Student: The target is dihydrofolate reductase from a Clostridiaceae bacterium, an enzyme that helps keep cells supplied with active folate. The binder is a 115-residue nanobody.
Target sequence: MIAIVNTDLNWGIGKEGDLQVHISNDLKRFKELTTGKVIIYGSKTLETYPKQKALPNRHNIILSRRQELIVENAEIVHTIKDLLKRIDQLKEEKNYKDNDFIVVGGESIYKQLLPYCTACYVTKMQIELEADAYFPNLNELSDWSLESESEKYFDSKNQIYYSFLIYKKVKEQ
Starting nanobody: QVQLQESGGGLVQPGGSLRLSCAASGSIRSLLQVGWYRQPPGKQREWVATIFRNGKINYADSVKGRFAISRDNAKNTVYLQMNDLKPEDTAVYYCNAIDSRGVSWGQGTQVTVSS

The two are predicted to dock like this:
């Protein structure tokens, strides 16, 4: 399982469910990384999607305690135990690999599922944005290390720099 | 789209002070946040300080205790009071603002700290 996240300078991931700045190249990268894969997210993240619908060309799994929640073209799971059981079934039935399961938000889902992730793909924007939701600061976690950092890119629409980071879980000895 | 104009830059000796102004073309009450950034010679633009609509303020570690951000809603202006200036504070200073339409940037004002 891996995580994909877009953050500001201070690991902020949104206010009221969404960041106020979007980078076209990051949205394209997100689509490329997740197409044909399994994406895992909470009901608040669904609310940020176009028309509040499951994303096409991906297997959508929503982790929510809401027993009554029904979303067209998505699976609902209510516990991490049920999620992990469903992941194992999908690996056997559909030949998915571990890295085909991608956590895509929000804050509660990232925090709950980070222990099960082996890598985090982080888009870091060089701007501070107002946020009420955060991704864990991986630089402060001893079980995570920065494996790679891309060159800095410039988004001409917002006039901000950003880069792509890959963090890996540190192997225990 | 809000227009922003910085002013108040100049040449100052180490240990001196300057106050920068970021004047907005419209009401700053409608802005979600206003930030200050700086671009030192030969370096990338870096964050300095932010004031949010609710009055919360954040500073970069390099300027904490020396710089103070404030706003005057009646004048539609955000200020950066810079005290105890050092040669490494030499940069072009930019303000930005975020509203429902996106991010707007000013043209910048030069600050030079030299003996």
């Amino acid at each position: 399982m891996i995580a994909i996240v877009n953050t500001d300078l201070n690991w902020g991931i949104g206010k009221e469910g969404d960041l106020q700045v979007h980078i076209s190249n990051d949205l394209k990268r997100f689509k490329e990384l997740t197409t044909g894969k399994v994406i895992i997210y909470g009901s608040k993240t669904l609310e940020t999607y176009p028309k509040q619908k499951a994303l096409p060309n991906r297997h959508n799994i929503i982790l929510s305690r809401r027993q009554e929640l029904i979303v067209e073209n998505a699976e609902i799971v209510h516990t991490i135990k049920d999620l992990l059981k469903r992941i194992d079934q999908l690996k056997e039935e559909k030949n998915y690999k571990d890295n085909d399961f991608i956590v895509v938000g929000g804050e509660s889902i990232y925090k709950q599922l980070l222990p099960y992730c082996t890598a985090c793909y982080v888009t870091k924007m060089q701007i501070e944005l107002e946020a009420d939701a955060y991704f864990p600061n991986l630089n402060e976690l001893s079980d995570w290390s920065l494996e790679s950092e891309s060159e800095k890119y410039f988004d001409s629409k917002n006039q901000i720099y950003y880069s792509f980071l890959i963090y890996k879980k540190v192997k225990e000895q | 789209q809000v227009q922003l104009q910085e002013s108040g830059g100049g040449l100052v000796q180490p240990g001196g002070s300057l106050r920068l102004s970021c004047a907005a073309s419209g009401s700053i009450r409608s802005l979600l946040q206003v930030g200050w950034y700086r671009q030192p010679p030969g370096k990338q633009r870096e964050w300095v300080a932010t004031i949010f609509r609710n009055g919360k303020i954040n500073y970069a570690d390099s300027v904490k205790g020396r710089f103070a951000i404030s706003r005057d809603n009646a004048k539609n202006t955000v200020y950066l009071q810079m005290n105890d200036l050092k040669p490494e504070d030499t940069a072009v200073y930019y303000c930005n603002a975020i509203d429902s339409r996106g991010v707007s940037w000013g043209q910048g004002t030069q600050v030079t700290v030299s003996s």
Where does it bind?

Tutor: In the model, it sits on target loops holding L9, N10, Q20, V21, the run from Q126 to E130, K152, K157 and N158, plus the strand residues Q159 and I160. The key stretch is I127-E128-L129-E130, where oily and acidic residues alternate. Binder residues Q33, T50, W47 and N58 hydrogen-bond there, F52 packs on E128 and E130, and the framework adds Y37, Q44, R45 and W105. Numbers simply count along each chain. Everything here, structures and outcomes alike, is computed, not measured: each edit's effect is inferred from how a structure prediction model rates the interface.

Student: Trial 1 pairs L32->I in CDR1 with N58->S in CDR2. L32 packs on the target's Q20, and N58 hydrogen-bonds to and packs on E128. What happens?

Tutor: The pair scores far below the best design so far, which stays the start. The model finds no placement it trusts for either new residue, so their contacts can't be read. Serine is shorter than asparagine and may reach E128 less well, but the edits aren't separated.

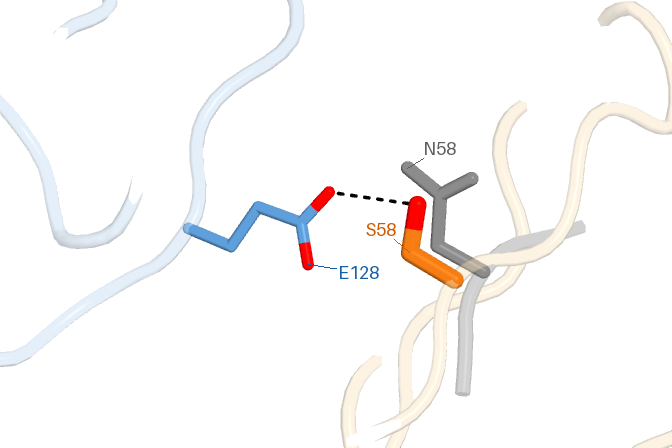
N58->S beside the target's E128, with the old side chain gray, the new one orange and target residues blue. Dashes in these pictures mark polar contacts in a single prediction; the text follows the consensus of the predictions, so the two can differ.

Student: Trial 2 makes F52->R in CDR2 and V103->H in CDR3. V103 only grazes the target's V21 and N158. Does arginine suit those glutamates?

Tutor: Computed binding goes down sharply, and the edits are dropped. Neither residue gets a reliable placement. Opposite charge near E128 and E130 looks attractive on paper, so the contacts don't explain the fall, nor say which edit causes it.

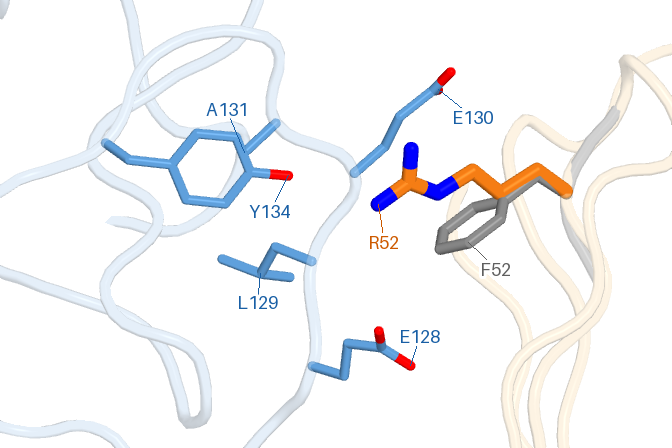
F52->R near the target's E128 and E130, laid onto the earlier design's pose.

Student: Trial 3 tries N58->K with V103->T. Could lysine pair with E128?

Tutor: This is predicted to be strongly damaging, so the start remains the best design so far. N58's contacts with E128 have no dependable replacement. Threonine is more polar than valine, which may suit the spot near V21 poorly, but lysine could equally be at fault.

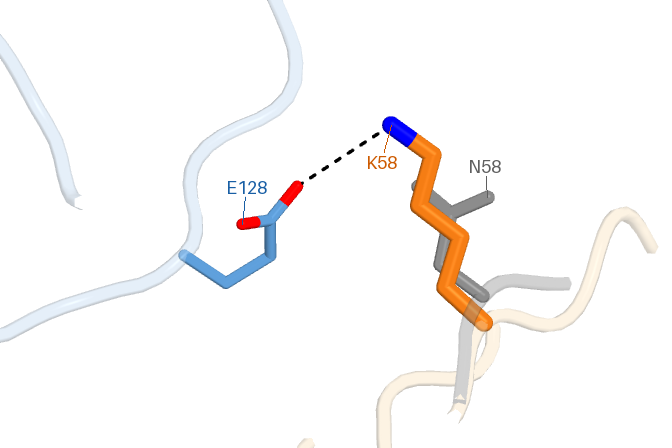
N58->K beside the target's E128.

Student: Trial 4 is a single edit, I98->K in CDR3. I98 lightly touches the target's I127 and L129.

Tutor: It is expected to hurt, plainly though not as severely as the earlier trials, and it isn't kept. Lysine's position is uncertain. A charged side chain probably sits badly beside two oily residues.

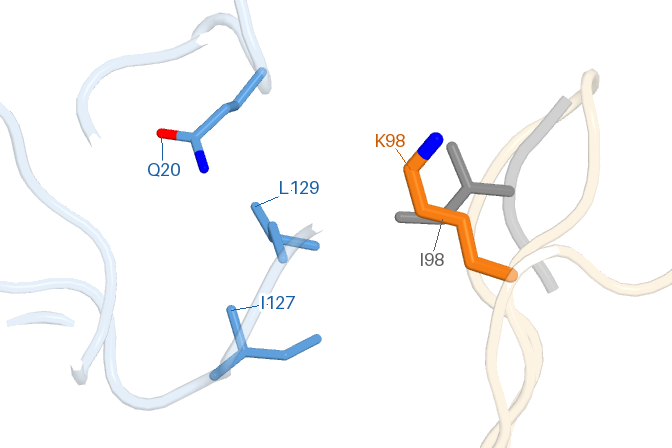
I98->K near the target's Q20, I127 and L129.

Student: Trial 5 combines L32->F with N96->D. N96, in CDR3, makes slight contact with I127.

Tutor: The double edit scores far below the best design so far and is set aside. The model is unsure where either side chain goes. Aspartate brings a negative charge close to oily I127, a likely drawback, but phenylalanine's share is unknown.

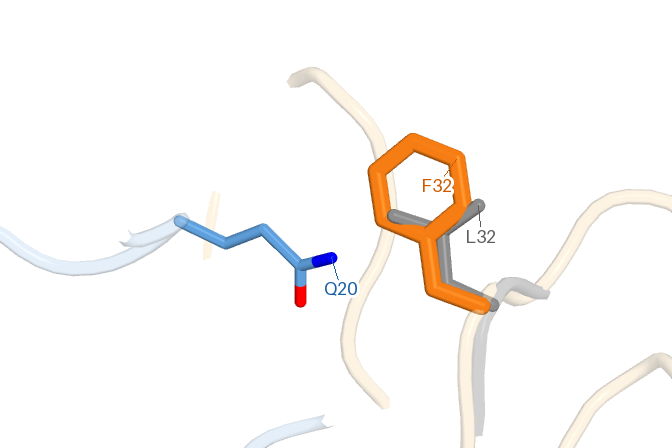
L32->F near the target's Q20, laid onto the earlier design's pose.

Student: Trial 6 has F52->D and I98->L. One changes charge, the other only shape.

Tutor: A large predicted loss, so nothing carries forward. F52's packing on E128 and E130 gives way to an unsettled aspartate, and negative charge there probably repels both glutamates. Whether leucine also costs something can't be told.

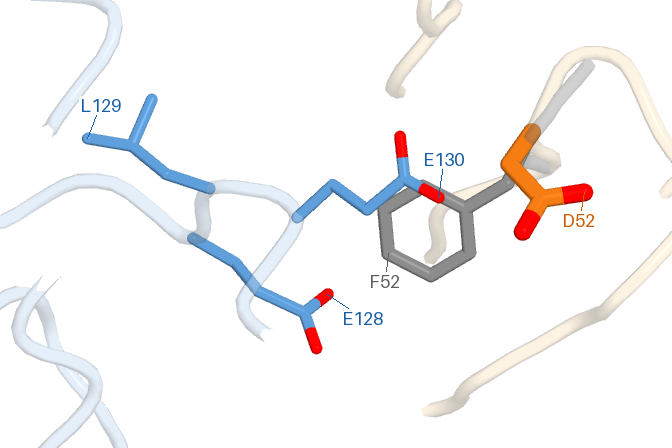
F52->D near the target's E128, L129 and E130, laid onto the earlier design's pose.

Student: Trial 7 trims one side chain: I98->A.

Tutor: Computed binding goes down by a large margin, and isoleucine stays. Being a lone edit, it takes the blame. Alanine offers far less oily surface to I127 and L129, the likely reason, though its own placement is uncertain.

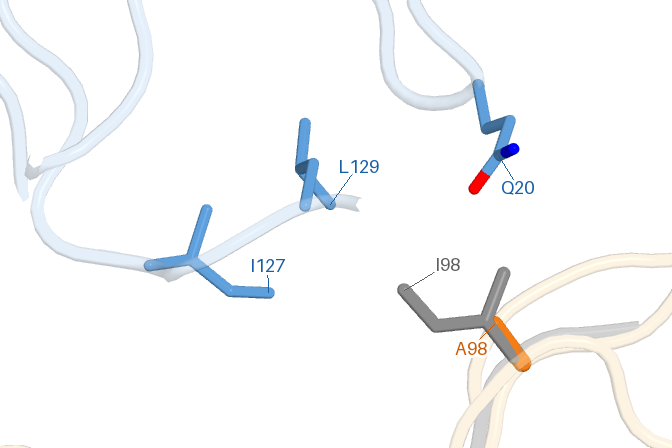
I98->A near the target's Q20, I127 and L129, laid onto the earlier design's pose.

Student: Trial 8 goes bigger at one site and smaller at another: I98->Y with L32->V.

Tutor: Together they are predicted to be very damaging, and the start still leads. Neither new residue is placed with confidence. Tyrosine may be too bulky for the place beside I127 and L129, but valine's shorter reach toward Q20 could contribute.

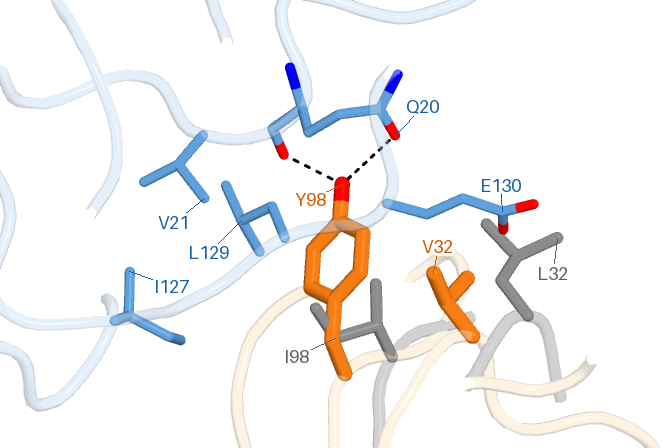
I98->Y and L32->V near the target's Q20, I127 and L129.

Student: Trial 9 joins F52->L to I98->A.

Tutor: It scores far below the best design so far and is rejected. Alanine at 98 already does that alone, so leucine at 52 can't be judged here. Leucine is oily but lacks the flat aromatic ring that packs on E128 and E130.

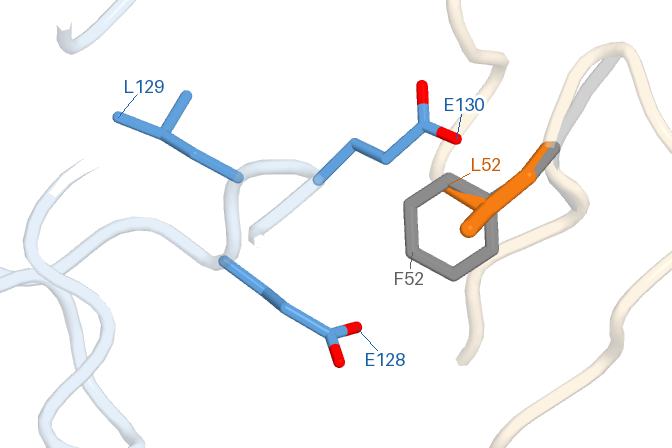
F52->L near the target's E128, L129 and E130, laid onto the earlier design's pose.

Student: Trial 10 brings back L32->F, now with S100->R in CDR3. S100 has no lasting contact with the target.

Tutor: The pair is expected to help, and it becomes the best design so far. The contacts don't show why: F32 merely grazes Q20, where L32 packed on it, and R100 has no steady contact either. Credit stays with the pair.

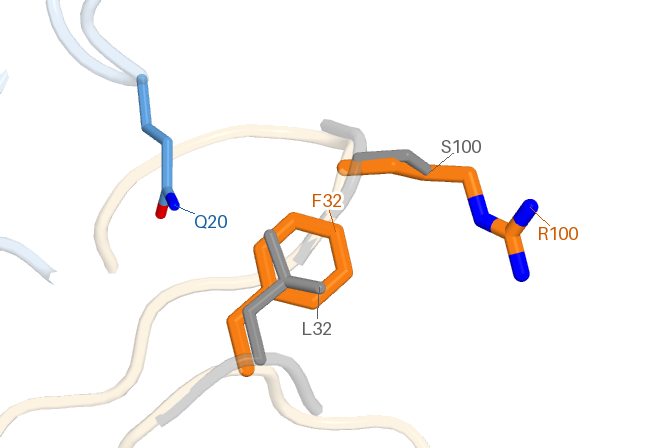
L32->F and S100->R, with the target's Q20.

Student: Trial 11, on that new best, is T50->L in CDR2. T50 hydrogen-bonds to E128.

Tutor: A large predicted loss from one edit, so threonine stays. Leucine's side chain can't form a hydrogen bond, which probably leaves E128 without a partner there. The model gives leucine no firm position.

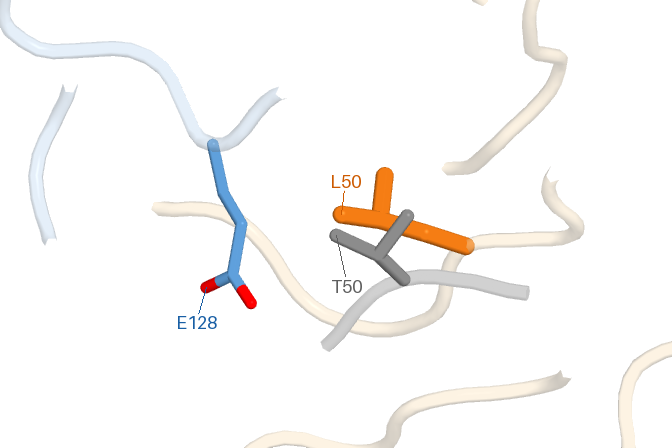
T50->L beside the target's E128.

Student: Trial 12 takes N58->D and V103->P. In this design V103 packs on I127.

Tutor: Computed binding goes down steeply, and the best design so far is unchanged. Aspartate puts a negative charge against E128, so repulsion is a fair inference. Proline may matter too, but neither residue is placed reliably.

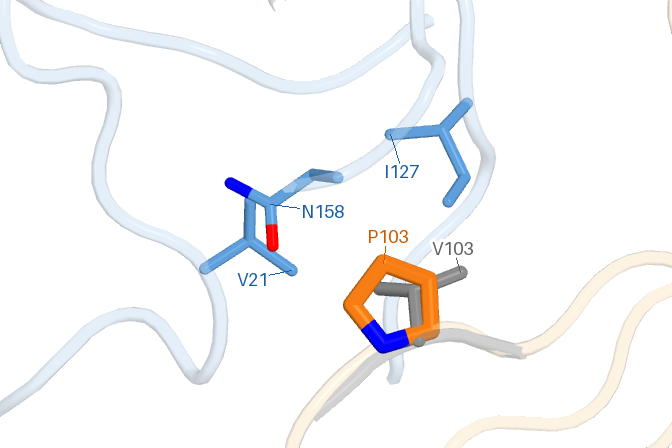
V103->P near the target's V21, I127 and N158, laid onto the earlier design's pose.

Student: Trial 13 enlarges two sites: Q33->Y in CDR1 and N96->F. Q33's side chain hydrogen-bonds to the backbone of E128 and E130.

Tutor: This is predicted to be highly damaging, and both edits go. Two bulky rings replace smaller polar side chains, and crowding is a plausible cause. With both placements doubtful, the loss can't be pinned on either.

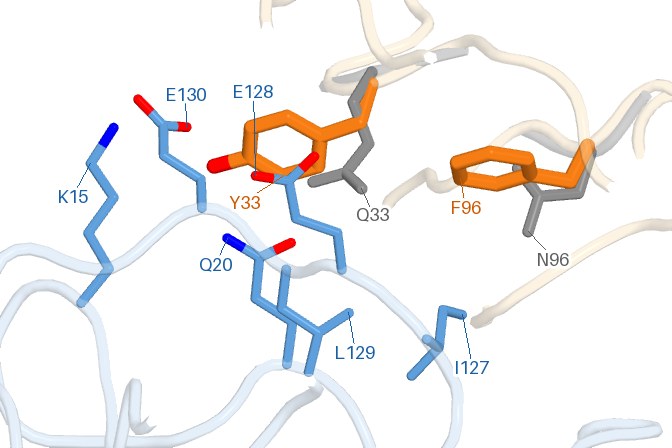
Q33->Y and N96->F near the target's I127, E128 and E130, laid onto the earlier design's pose.

Student: Trial 14 has Q33->H and T50->R. Both new residues can still hydrogen-bond.

Tutor: Even so, the pair scores far below the best design so far, which stands. Arginine is much larger than threonine and may not fit, despite a charge that should suit E128. Histidine's part is unresolved, as neither residue has a trusted position.

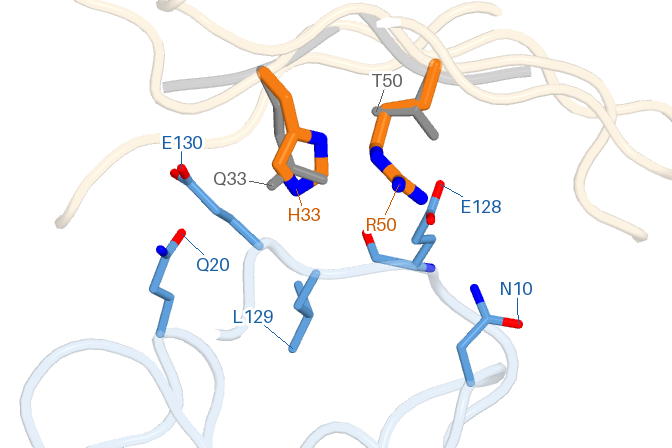
Q33->H and T50->R near the target's E128 and E130, laid onto the earlier design's pose.

Student: Trial 15 pairs F52->Y with N58->D. Tyrosine keeps the ring and adds a hydroxyl.

Tutor: The combination is expected to hurt badly and isn't carried forward. Aspartate near E128 again invites repulsion, but this trial alone can't clear or convict tyrosine. Both placements are uncertain.

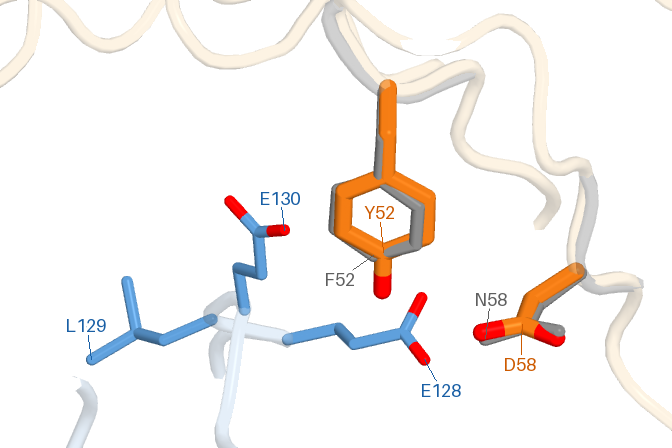
F52->Y and N58->D near the target's E128, L129 and E130, laid onto the earlier design's pose.

Student: Trial 16 makes F32->L, restoring the starting residue, and I98->V.

Tutor: A predicted gain, making this the best design so far, with R100 kept. L32 packs on Q20 again, while V98 lightly touches Q20 and L129 but no longer I127. Valine is still oily and branched, unlike alanine, which may be why it is accepted. The edits aren't separated.

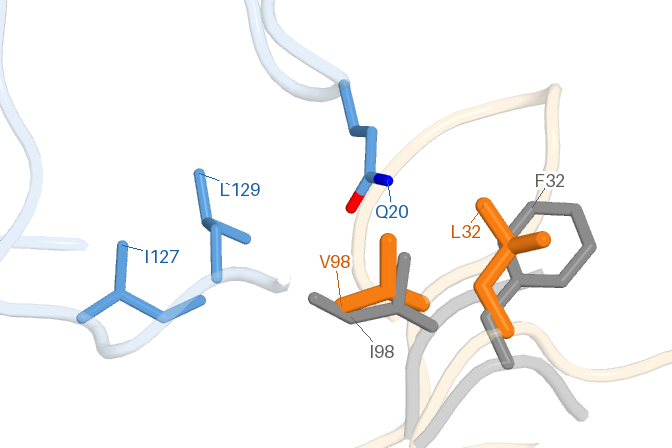
F32->L and I98->V near the target's Q20, I127 and L129.

Student: Trial 17 is F52->Y alone, with N58 left as asparagine.

Tutor: It scores above the previous best and replaces it. Y52 still packs on E128 and E130 and gains a hydrogen bond to E128, probably thanks to its hydroxyl. N58 stops packing on E128, an apparently affordable cost. This casts suspicion on N58->D in trial 15, though the background differs.

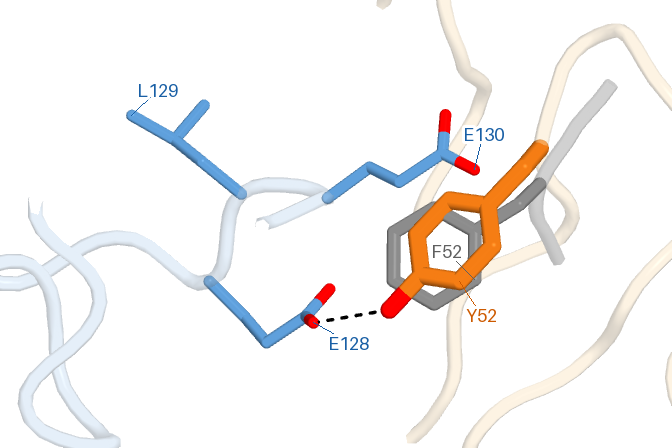
F52->Y near the target's E128, L129 and E130.

Student: Trial 18 makes Y52->G and, in CDR3, R101->K. R101 just brushes the target's K157.

Tutor: Computed binding goes down heavily, so Y52 and R101 stay. G52 loses the hydrogen bond and the packing on E128, keeping only a faint touch on E130. K101's backbone gains a hydrogen bond to K157, and V98 now packs on L129, yet these don't compensate. Losing the tyrosine side chain is the likelier cause, but the edits came together.

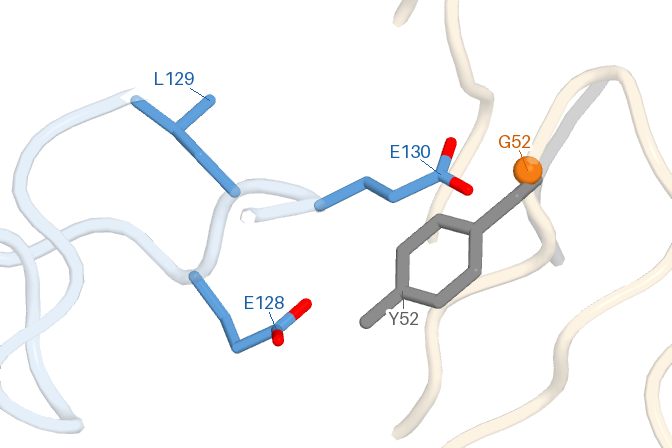
Y52->G near the target's E128, L129 and E130.

Student: So which design ends up on top?

Tutor: The one from trial 17. It differs from the start by F52->Y, I98->V and S100->R, and scores far above it, with a confidently modelled interface.
Final nanobody: QVQLQESGGGLVQPGGSLRLSCAASGSIRSLLQVGWYRQPPGKQREWVATIYRNGKINYADSVKGRFAISRDNAKNTVYLQMNDLKPEDTAVYYCNAVDRRGVSWGQGTQVTVSS

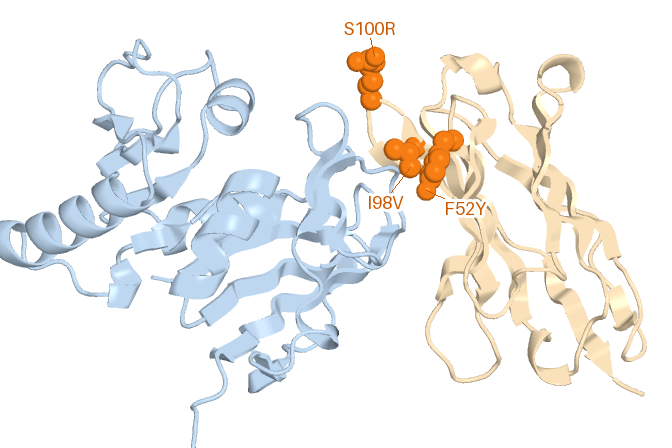
The whole final complex, with the target pale blue, the binder pale orange and the side chains that differ from the start as orange spheres.

Student: What does this target want from a binder?

Tutor: The predictions favor a binder that meets E128 and E130 with neutral hydrogen-bonding groups and an aromatic ring. Tyrosine at 52 does best. Aspartate, arginine, leucine and glycine all appear in losing pairs there. At 50, threonine's small hydroxyl side chain is favored: leucine alone fails, and arginine fails in a pair. Q33 and N58 are best left alone, though their replacements were never tested singly. Adding negative charge near the glutamates looks unwise, and positive charge is no easy remedy.

Beside I127 and L129, position 98 favors a medium, branched, oily side chain. Lysine and alanine each fail alone, while valine arrives in a winning pair. V103 packs on V21, I127 and N158 in the final model, and histidine, threonine and proline there all sit in losing pairs. Leucine at 32 serves well against Q20, but phenylalanine appears in both a winning and a losing pair, so that preference is unsettled. R100 is worth keeping, for reasons the contacts don't reveal.

Finally, the framework carries much of the interface: Y37 on I127 and E128, Q44 on K152, R45 on Q159, W47 on L9 and E128, and W105 on N158, Q159 and I160. None of these was edited, so keeping them is the cautious choice, not a tested one.